An antibody Fv against UPF0102 protein SAMN04488698_101250

The starting design was an antibody Fv that lay across the strands and flanking helices of UPF0102 protein SAMN04488698_101250, from Halobacteroidaceae. All structures and binding effects described here were computed, and none was measured.

Target sequence: MLNKQELGKYGEEIATKYLKENSYQIVQRNYRCRFGEIDIIAYKDNYLIFVEVKTKQNDKFGSPQAEVNLRKQKKLQQLARYYISQNQDQNIDFRFDVIGIMYRGVEDYKLSHLENAFLV

Starting design: VH: EVQLQQSGAELVRPGASVKLSCTASGFKITFQFIHWVKQRPEQGLEWIGRIFLYDGQTEYDPSFQGKATITADTSSNTAYLELSSLTSEDTAVYYCTRPNLRIPLPFAYWGQGTSVTVSS VL: DIQMTQSPASLSASVGETVTITCRASGNVKKWLAWYQQKQGKSPQLLVYNANKLADGVPSRFSGSGSGTQYSLKINSLQPEDFGSYYCQHYGGADEYTFGGGTKLEVK

Predicted structure:
Amino acid sequence: MLNKQELGKYGEEIATKYLKENSYQIVQRNYRCRFGEIDIIAYKDNYLIFVEVKTKQNDKFGSPQAEVNLRKQKKLQQLARYYISQNQDQNIDFRFDVIGIMYRGVEDYKLSHLENAFLV
Amino acid sequence: EVQLQQSGAELVRPGASVKLSCTASGFKITFQFIHWVKQRPEQGLEWIGRIFLYDGQTEYDPSFQGKATITADTSSNTAYLELSSLTSEDTAVYYCTRPNLRIPLPFAYWGQGTSVTVSS
Amino acid sequence: DIQMTQSPASLSASVGETVTITCRASGNVKKWLAWYQQKQGKSPQLLVYNANKLADGVPSRFSGSGSGTQYSLKINSLQPEDFGSYYCQHYGGADEYTFGGGTKLEVK
Repeated sequence: MLNKQELGKYGEEIATKYLKENSYQIVQRNYRCRFGEIDIIAYKDNYLIFVEVKTKQNDKFGSPQAEVNLRKQKKLQQLARYYISQNQDQNIDFRFDVIGIMYRGVEDYKLSHLENAFLV
Repeated sequence: EVQLQQSGAELVRPGASVKLSCTASGFKITFQFIHWVKQRPEQGLEWIGRIFLYDGQTEYDPSFQGKATITADTSSNTAYLELSSLTSEDTAVYYCTRPNLRIPLPFAYWGQGTSVTVSS
Repeated sequence: DIQMTQSPASLSASVGETVTITCRASGNVKKWLAWYQQKQGKSPQLLVYNANKLADGVPSRFSGSGSGTQYSLKINSLQPEDFGSYYCQHYGGADEYTFGGGTKLEVK
């Protein structure tokens, strides 16, 4: 079993590789501001995509969507508004995605990608 | 209009360190990446790394780990490139550059370059 | 990690000729590719982004094309000011910025 920090790091690397392979451009990782942090910010098809990565080692907790509660969603919405307001490109669409990773061992994982996981 | 003004040419001895600067003018660019690029004589362009001015997070090409240290002073809109343990292989022109804020992010703005010469 | 192979390494041509420079990526770069021009003693300048979009102020005799792993820069009817070096670049992610080896375009 990996500790929580190691598990999160591996999950984020897996998610990054997956996004690159699926034609996303990775804009930045581990962005922080006063409203919180976001694991990955990506770009595809004129969307700026704020990605939350959820990694776990068992399947008893259900889908990755269920692990992004309303409080976290509100923080991510505030973060996204702040991020957009600080960029000179004000005419880009944005959305929130969740990538869930079930890690079962070295090179043994299952990935799910939920696009538009919650409303802006 | 954004301009990137770099520090002047450097003549340094092997084994020493040097710190180059890149100052943005026109408007405050705290929510931006500043990238550093190396060009040796008769060689191509090499990406060194970048810094996000807002939070100071850096990323480096693996070949520059331990050689280059990128820092920033947000109060002066200045990024720095420090090169350590200088050898003749470090003799080059060093550019700072930043992307246009439009997504995707090619390098739209370049400084004038700083020549570093390492000689005994 | 994506590697960029640019060809030819050097090219001689006369004013008025049309030339093509190519860039091959080790993996699919999804059109996240730019072309830069660097004149002797000057900083690089952005010519093309997103494989085929001209940057502001770039003459229409320049054009970019390609997809997947293969990309080209075409210069129609070379002008005296077009001689210099040309670089392709992949800008696909936070830690992935890779230049091609360059093409030196010289007057014949």

Numbering is sequential along each chain. H: and L: mark the binder's heavy and light chains, and unprefixed residues belong to the target. H:Phe31, H:Phe52 and H:Tyr54 clustered around Tyr31, while H:Arg50 and H:Gln57 hydrogen-bonded to the backbone of Val27 and Asn30. H:Ile103, H:Pro104, L:Trp32 and L:Tyr91 covered the patch around Gln25 and Tyr43, and L:Asp95 and L:Glu96 formed salt bridges with Lys20. This design was the first baseline, the best so far against which each mutant was compared.

The first mutant was H:F31N/H:L101G/L:A94Y. H:Phe31 had packed against Tyr31, Tyr82, Tyr83 and Gln86, while H:Leu101 grazed Asn87 and Asp89, and L:Ala94 grazed Ile26. Predicted binding was about the same, and the baseline stayed. H:Asn31 hydrogen-bonded to Gln86 but left the tyrosines, whereas L:Tyr94 gained a backbone hydrogen bond with Ile26 and packed against Ile26, Gln28 and Arg29. These changes may have offset each other.

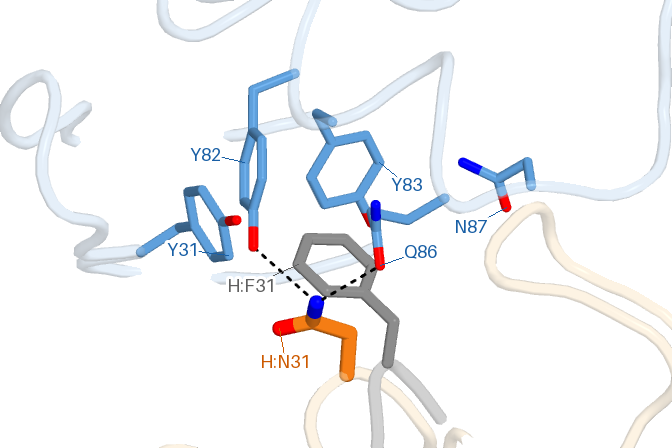
H:F31N near Tyr31, Tyr82, Tyr83, Gln86 and Asn87, with the old side chain gray, the new one orange and target residues blue. Dashes in these pictures mark polar contacts in a single prediction; the text follows the consensus of the predictions, so the two can differ.

H:R50F/H:L101V replaced the arginine bonded to the Val27 backbone and the leucine at the rim near Asn87. The predicted loss was large, and no reliable binding arrangement emerged. Phenylalanine cannot supply arginine's hydrogen bond, a plausible cause, although the valine may have contributed.

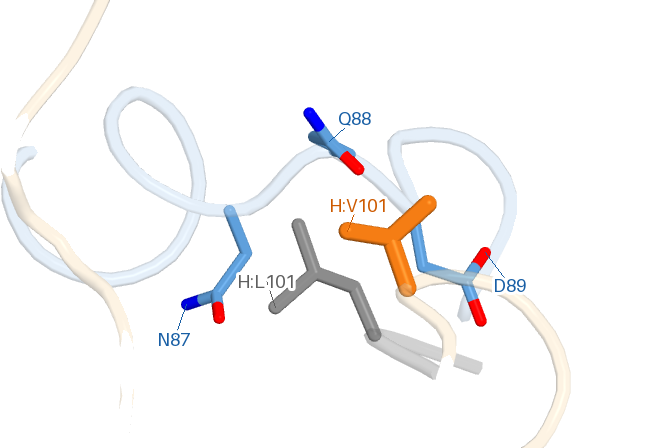
H:L101V laid onto the earlier design's pose, near Asn87, Gln88 and Asp89.

In H:F52N/H:I103T, polar residues replaced a ring resting on Tyr31 and an isoleucine resting on Tyr43 and Ile92. The calculation strongly disfavored this mutant and could not place it with confidence. Smaller, polar side chains probably covered these hydrophobic surfaces poorly.

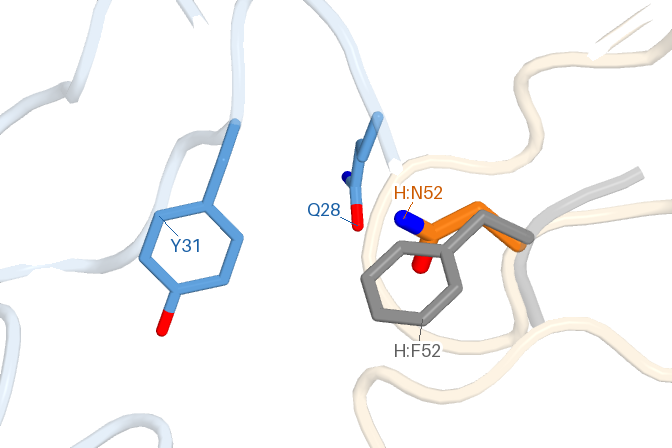
H:F52N with Gln28 and Tyr31.

H:F33W/L:G93K enlarged H:Phe33, which lay against Gln28, and L:Gly93, which just reached Ile26. Predicted binding was much weaker, with no dependable pose. Either swap could have crowded the target strand.

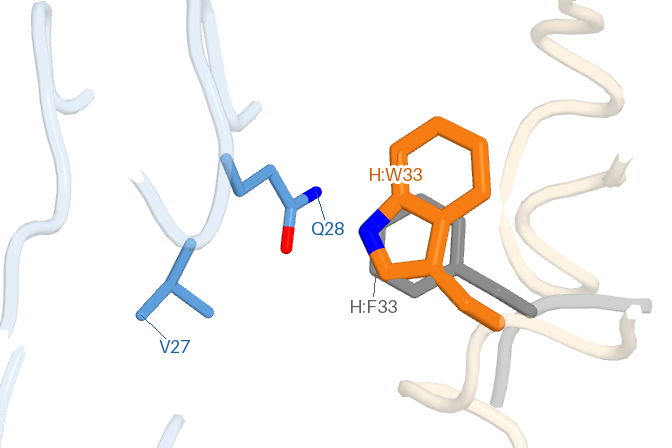
H:F33W beside Val27 and Gln28.

L:K30H/L:A94I altered a lysine that packed against Ser23 and the alanine at the edge of Ile26. The modelled interface improved, and this mutant became the baseline. L:His30 hydrogen-bonded to Ser23 and the Lys20 backbone and packed against Glu21 and Ser23. L:Ile94 spread over Ile26, Gln28 and Arg29, and H:Ile103 reached Val27. Histidine's compact polar ring seemed to suit the end of the helix, but both swaps added contacts and neither could claim the gain alone.

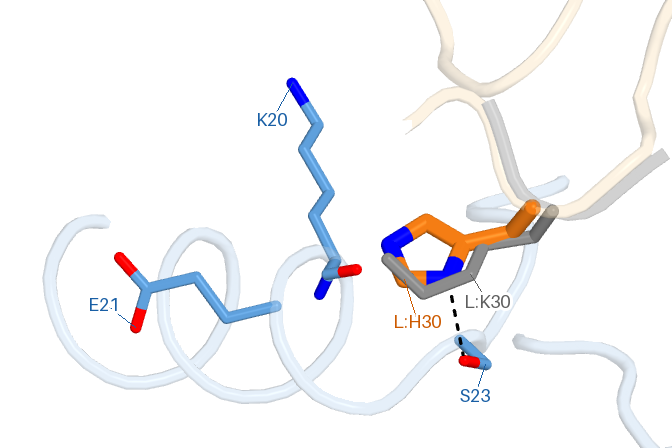
L:K30H with Lys20, Glu21 and Ser23.

The single swap H:N100F changed a residue in the third heavy-chain loop that had no stable contact with the target. It gave a predicted gain and was carried into the baseline. H:Phe100 made no lasting contact either, but H:Leu105 now packed against Gln25 and L:Ile94 formed a backbone hydrogen bond with Ile26, while H:Tyr54 left Cys33. The effect was presumably indirect, perhaps through support of the loop.

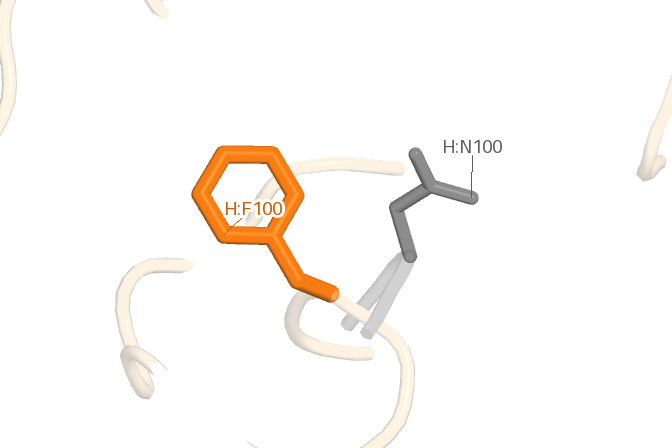
H:N100F, with no target residue close enough to be drawn.

H:T30V/H:F52G/L:Y91I involved a threonine with no persistent target contact, the phenylalanine on Tyr31, and a tyrosine that met Gln25 through both packing and a backbone hydrogen bond. The modelled interface deteriorated sharply. The pose shifted, H:Gly52 and H:Phe31 both lost Tyr31, and L:Ile91 kept the hydrogen bond without the packing. Removing the two rings probably cost more than new H:Leu101 contacts with Asn87 and Ile92 could repay.

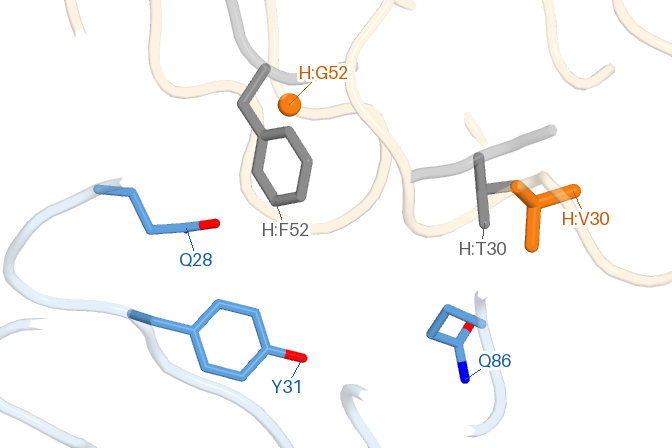
H:T30V and H:F52G with Gln28, Tyr31 and Gln86.

In H:I29S/H:F31N/L:G92P, the original H:Ile29 had no regular partner, H:Phe31 touched Tyr31, Tyr83 and Gln86, and L:Gly92 shared a backbone hydrogen bond with Ile26. The calculation showed no clear preference, leaving the baseline unchanged. H:Ser29 hydrogen-bonded to Gln86, and L:Pro92 added packing against Lys20 while keeping its bond to Ile26. However, H:Asn31 retained only Gln86, H:Tyr54 left Tyr31, and L:Ile94 lost its backbone bond, which may have cancelled the additions.

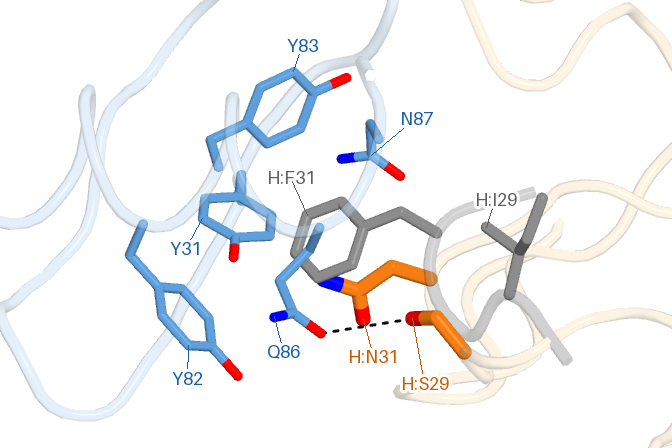
H:F31N and H:I29S near Tyr31, Tyr82, Tyr83, Gln86 and Asn87.

L:I94P replaced the isoleucine that bonded to the Ile26 backbone and lay across Ile26, Gln28 and Arg29. Predicted binding was weaker. The proline kept only the packing against Ile26, and H:Leu105 left Gln25, although H:Arg102 gained a salt bridge with Asp89. Proline has no backbone NH and restricts the loop's shape, either of which could have disrupted pairing with the target strand.

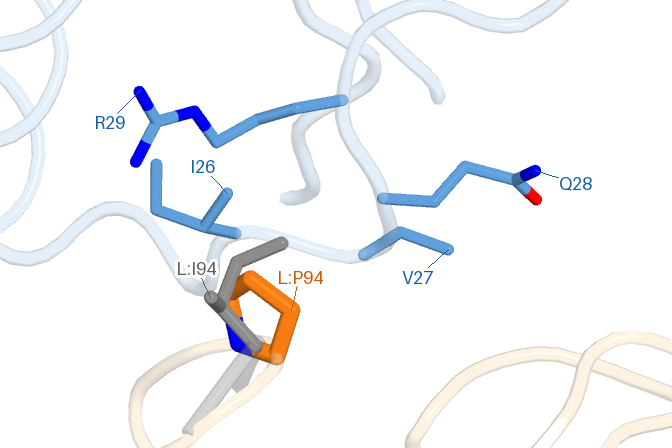
L:I94P beside Ile26, Val27, Gln28 and Arg29.

H:K28T/H:F31N changed a lysine with no stable target contact and the phenylalanine against Tyr31, Tyr83 and Gln86. The result was a predicted loss. H:Asn31 again held only Gln86, and H:Tyr54 lost Tyr31, H:Ile103 lost Leu48 and L:Ile94 lost its backbone bond. H:Thr28 added no contact, so the lost aromatic packing may have gone largely uncompensated this time.

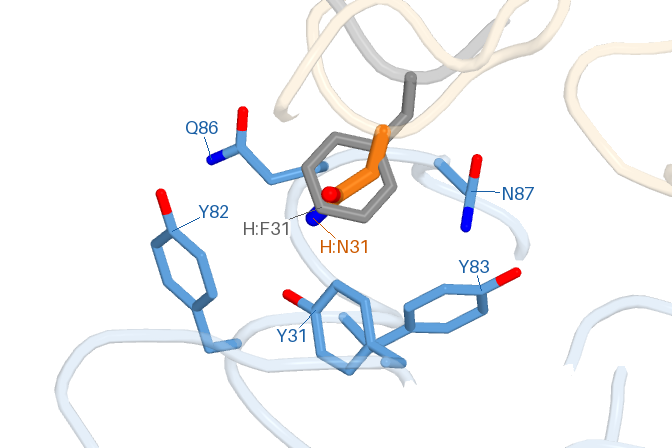
H:F31N near Tyr31, Tyr82, Tyr83, Gln86 and Asn87.

L:H30Y/L:G93L exchanged the histidine bonded to Lys20 and Ser23 and the glycine skimming Ile26. This mutant was heavily disfavored by the calculation, and its position on the target was uncertain. Tyrosine may have been too long to reproduce the histidine's bonds, or leucine may have found no room beside the strand.

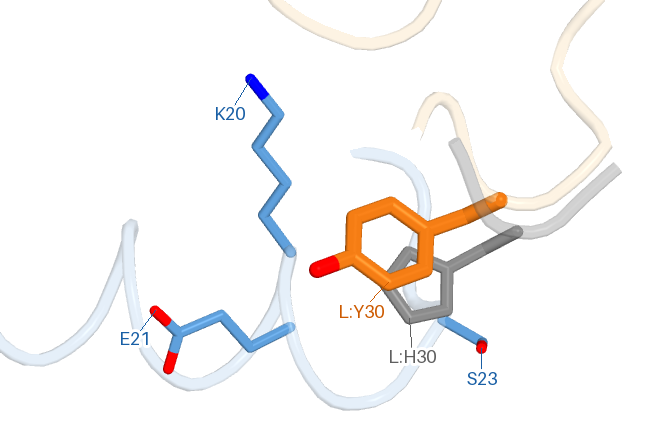
L:H30Y with Lys20, Glu21 and Ser23.

L:H30L/L:Y91S replaced the same histidine along with the tyrosine lying on Gln25. Predicted binding fell steeply. L:Leu30 only packed against Ser23, L:Ser91 kept only the backbone bond to Gln25, and L:Trp32 lost a hydrogen bond to the Ser23 backbone. H:Ile103 also left Val27 and Leu48. Losing polar anchoring and aromatic cover together probably loosened this side of the interface.

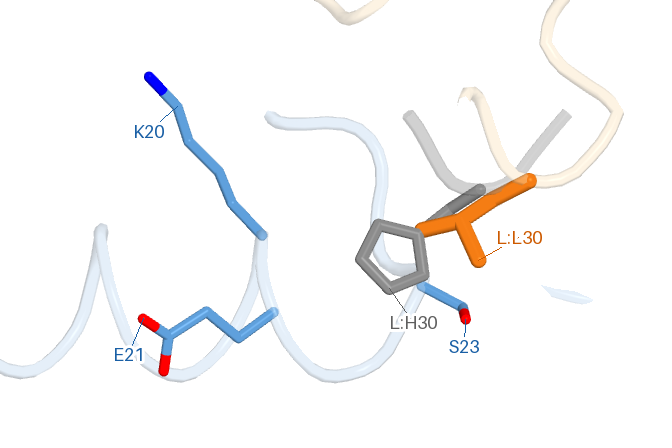
L:H30L with Lys20, Glu21 and Ser23.

H:L105W/L:I94L altered the leucine against Gln25 and Val27 and the isoleucine spanning Ile26, Gln28 and Arg29. The modelled interface deteriorated. H:Trp105 merely brushed Tyr43, and L:Tyr91 lost its packing on Gln25. L:Leu94 gave up Gln28 but kept the backbone bond. The bulky tryptophan may have fitted poorly near Gln25, though its effect was not isolated.

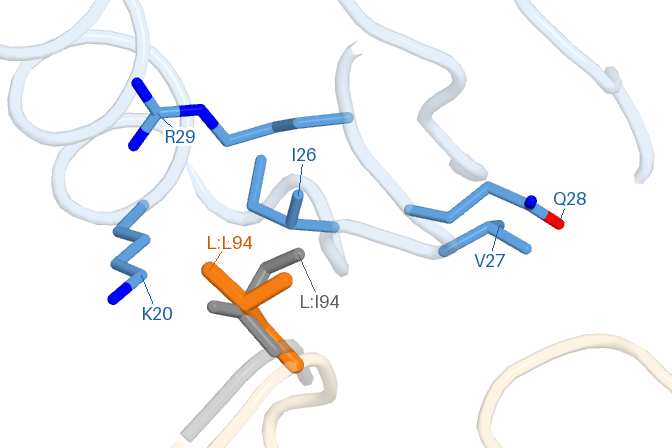
L:I94L with Lys20, Ile26, Val27, Gln28 and Arg29.

H:Y54F/H:L101V/H:L105I changed the tyrosine on Tyr31, the leucine skirting Asn87 and Gln90, and the leucine on Gln25 and Val27. The calculation disfavored the combination. H:Phe54 extended its packing to Cys33 and Tyr82, but H:Ile105 held no steady contact, H:Ile103 left Val27 and Leu48, and L:Ile94 lost its backbone bond. Valine and isoleucine branch close to the backbone and may have distorted the third heavy-chain loop.

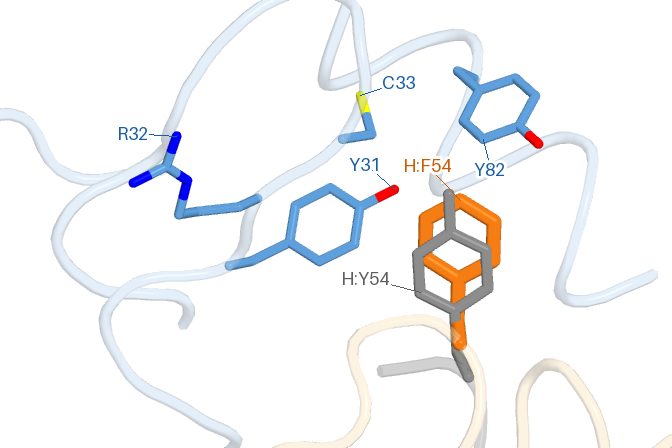
H:Y54F with Tyr31, Arg32, Cys33 and Tyr82.

H:I29S/H:L101G/L:G92P combined swaps at an isoleucine without a steady partner, the rim leucine near Asn87 and Gln90, and the glycine bonded to Ile26. Predicted binding was stronger, and the mutant became the baseline. L:Pro92 packed against Lys20 and kept the Ile26 bond, while H:Ser29 only grazed Gln86 and H:Gly101 had no stable contact. H:Arg102 bonded to the Tyr83 backbone, H:Phe27 reached Gln88 and H:Phe33 reached Val27, although H:Ile103 left Val27 and Leu48. The smaller residues may have let the heavy-chain loops settle against the helix. The serine and proline had brought no net gain alongside H:F31N, suggesting that keeping H:Phe31, adding H:Gly101, or both made the difference.

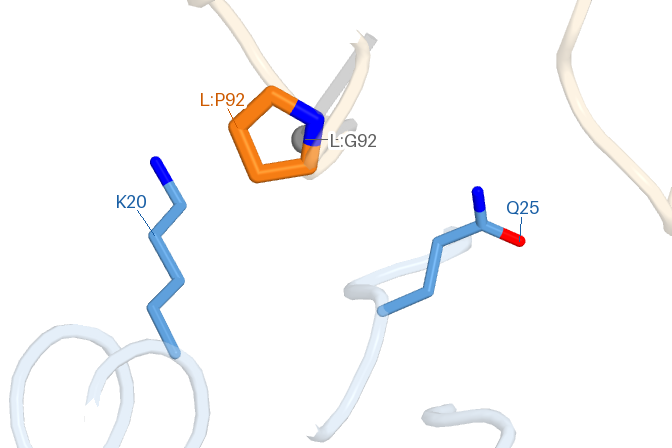
L:G92P with Lys20 and Gln25.

L:I94S put a small polar residue in place of the isoleucine covering Ile26, Gln28 and Arg29. Predicted binding changed little, and isoleucine was retained. Serine lost Gln28 and Arg29 but preserved both packing and the backbone bond with Ile26. Taken with the proline result, this suggested that backbone pairing mattered more here than side-chain size.

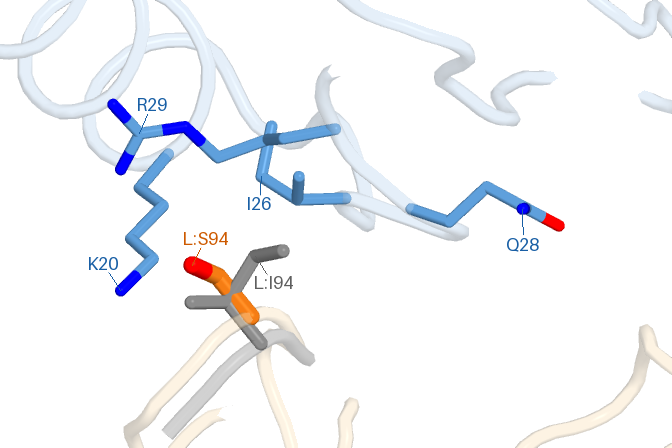
L:I94S with Lys20, Ile26, Gln28 and Arg29.

H:F27Y/L:G93I added a hydroxyl to the ring against Gln88 and a branched side chain to the glycine bordering Lys20 and Ile26. A large predicted loss followed, and no trustworthy pose was found. Every mutant that replaced L:Gly93 had behaved this way, pointing to tight space or a backbone shape that requires glycine, although each also carried another swap.

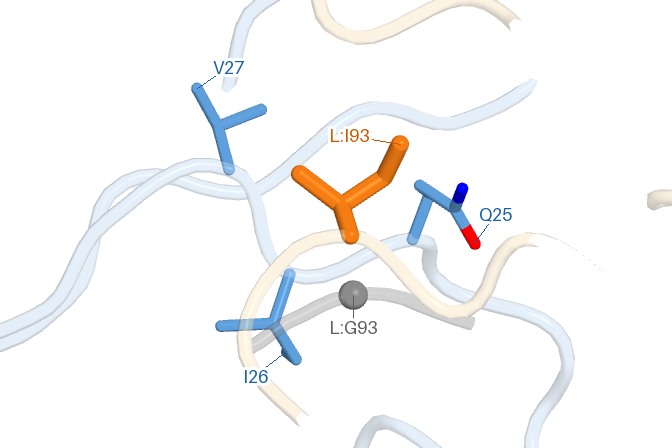
L:G93I beside Gln25, Ile26 and Val27.

The best design overall carried H:I29S/H:N100F/H:L101G/L:K30H/L:G92P/L:A94I. Its predicted binding was far stronger than that of the starting design, and its interface was modelled with confidence.

Final design: VH: EVQLQQSGAELVRPGASVKLSCTASGFKSTFQFIHWVKQRPEQGLEWIGRIFLYDGQTEYDPSFQGKATITADTSSNTAYLELSSLTSEDTAVYYCTRPFGRIPLPFAYWGQGTSVTVSS VL: DIQMTQSPASLSASVGETVTITCRASGNVHKWLAWYQQKQGKSPQLLVYNANKLADGVPSRFSGSGSGTQYSLKINSLQPEDFGSYYCQHYPGIDEYTFGGGTKLEVK

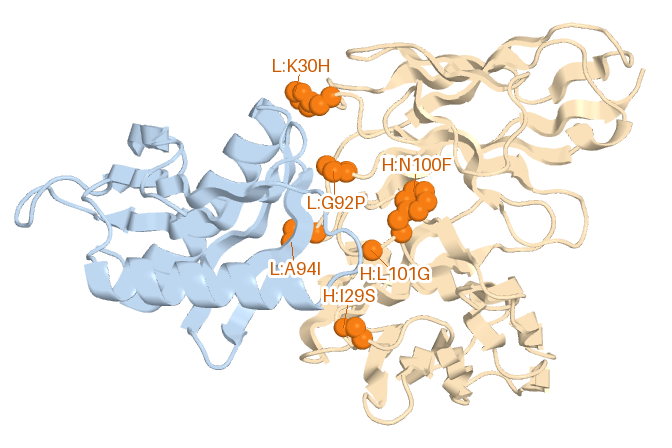
The whole final complex, with the target pale blue, the binder pale orange and the side chains that differ from the start as orange spheres.

For this target, the predictions favored aromatic cover of Tyr31 and the neighboring helix by H:Phe31, H:Phe52 and H:Tyr54, and of Gln25 by L:Tyr91 and L:Trp32. They also favored hydrophobic side chains at H:Ile103, against Tyr43 and Ile92, and H:Leu105, against Gln25. Polar anchoring came from H:Arg50 and H:Gln57 on the Val27 and Asn30 backbone, H:Arg102 on the Tyr83 and Gln86 backbone, L:His30 on Lys20 and Ser23, and L:Glu96 on Lys20. The third light-chain loop paired with Ile26 through the backbone of L:Pro92 and L:Ile94, with glycine between them and some freedom of side chain at L:94. Away from direct contact, phenylalanine was favored at H:100, and small residues at H:29 and H:101 accompanied a predicted gain.

The calculation argued against proline at L:94 and, less directly because the swaps came in combinations, against a side chain at L:93, shrinking the aromatic contacts, enlarging H:Phe33, or replacing H:Arg50, H:Ile103, H:Leu105 or L:His30.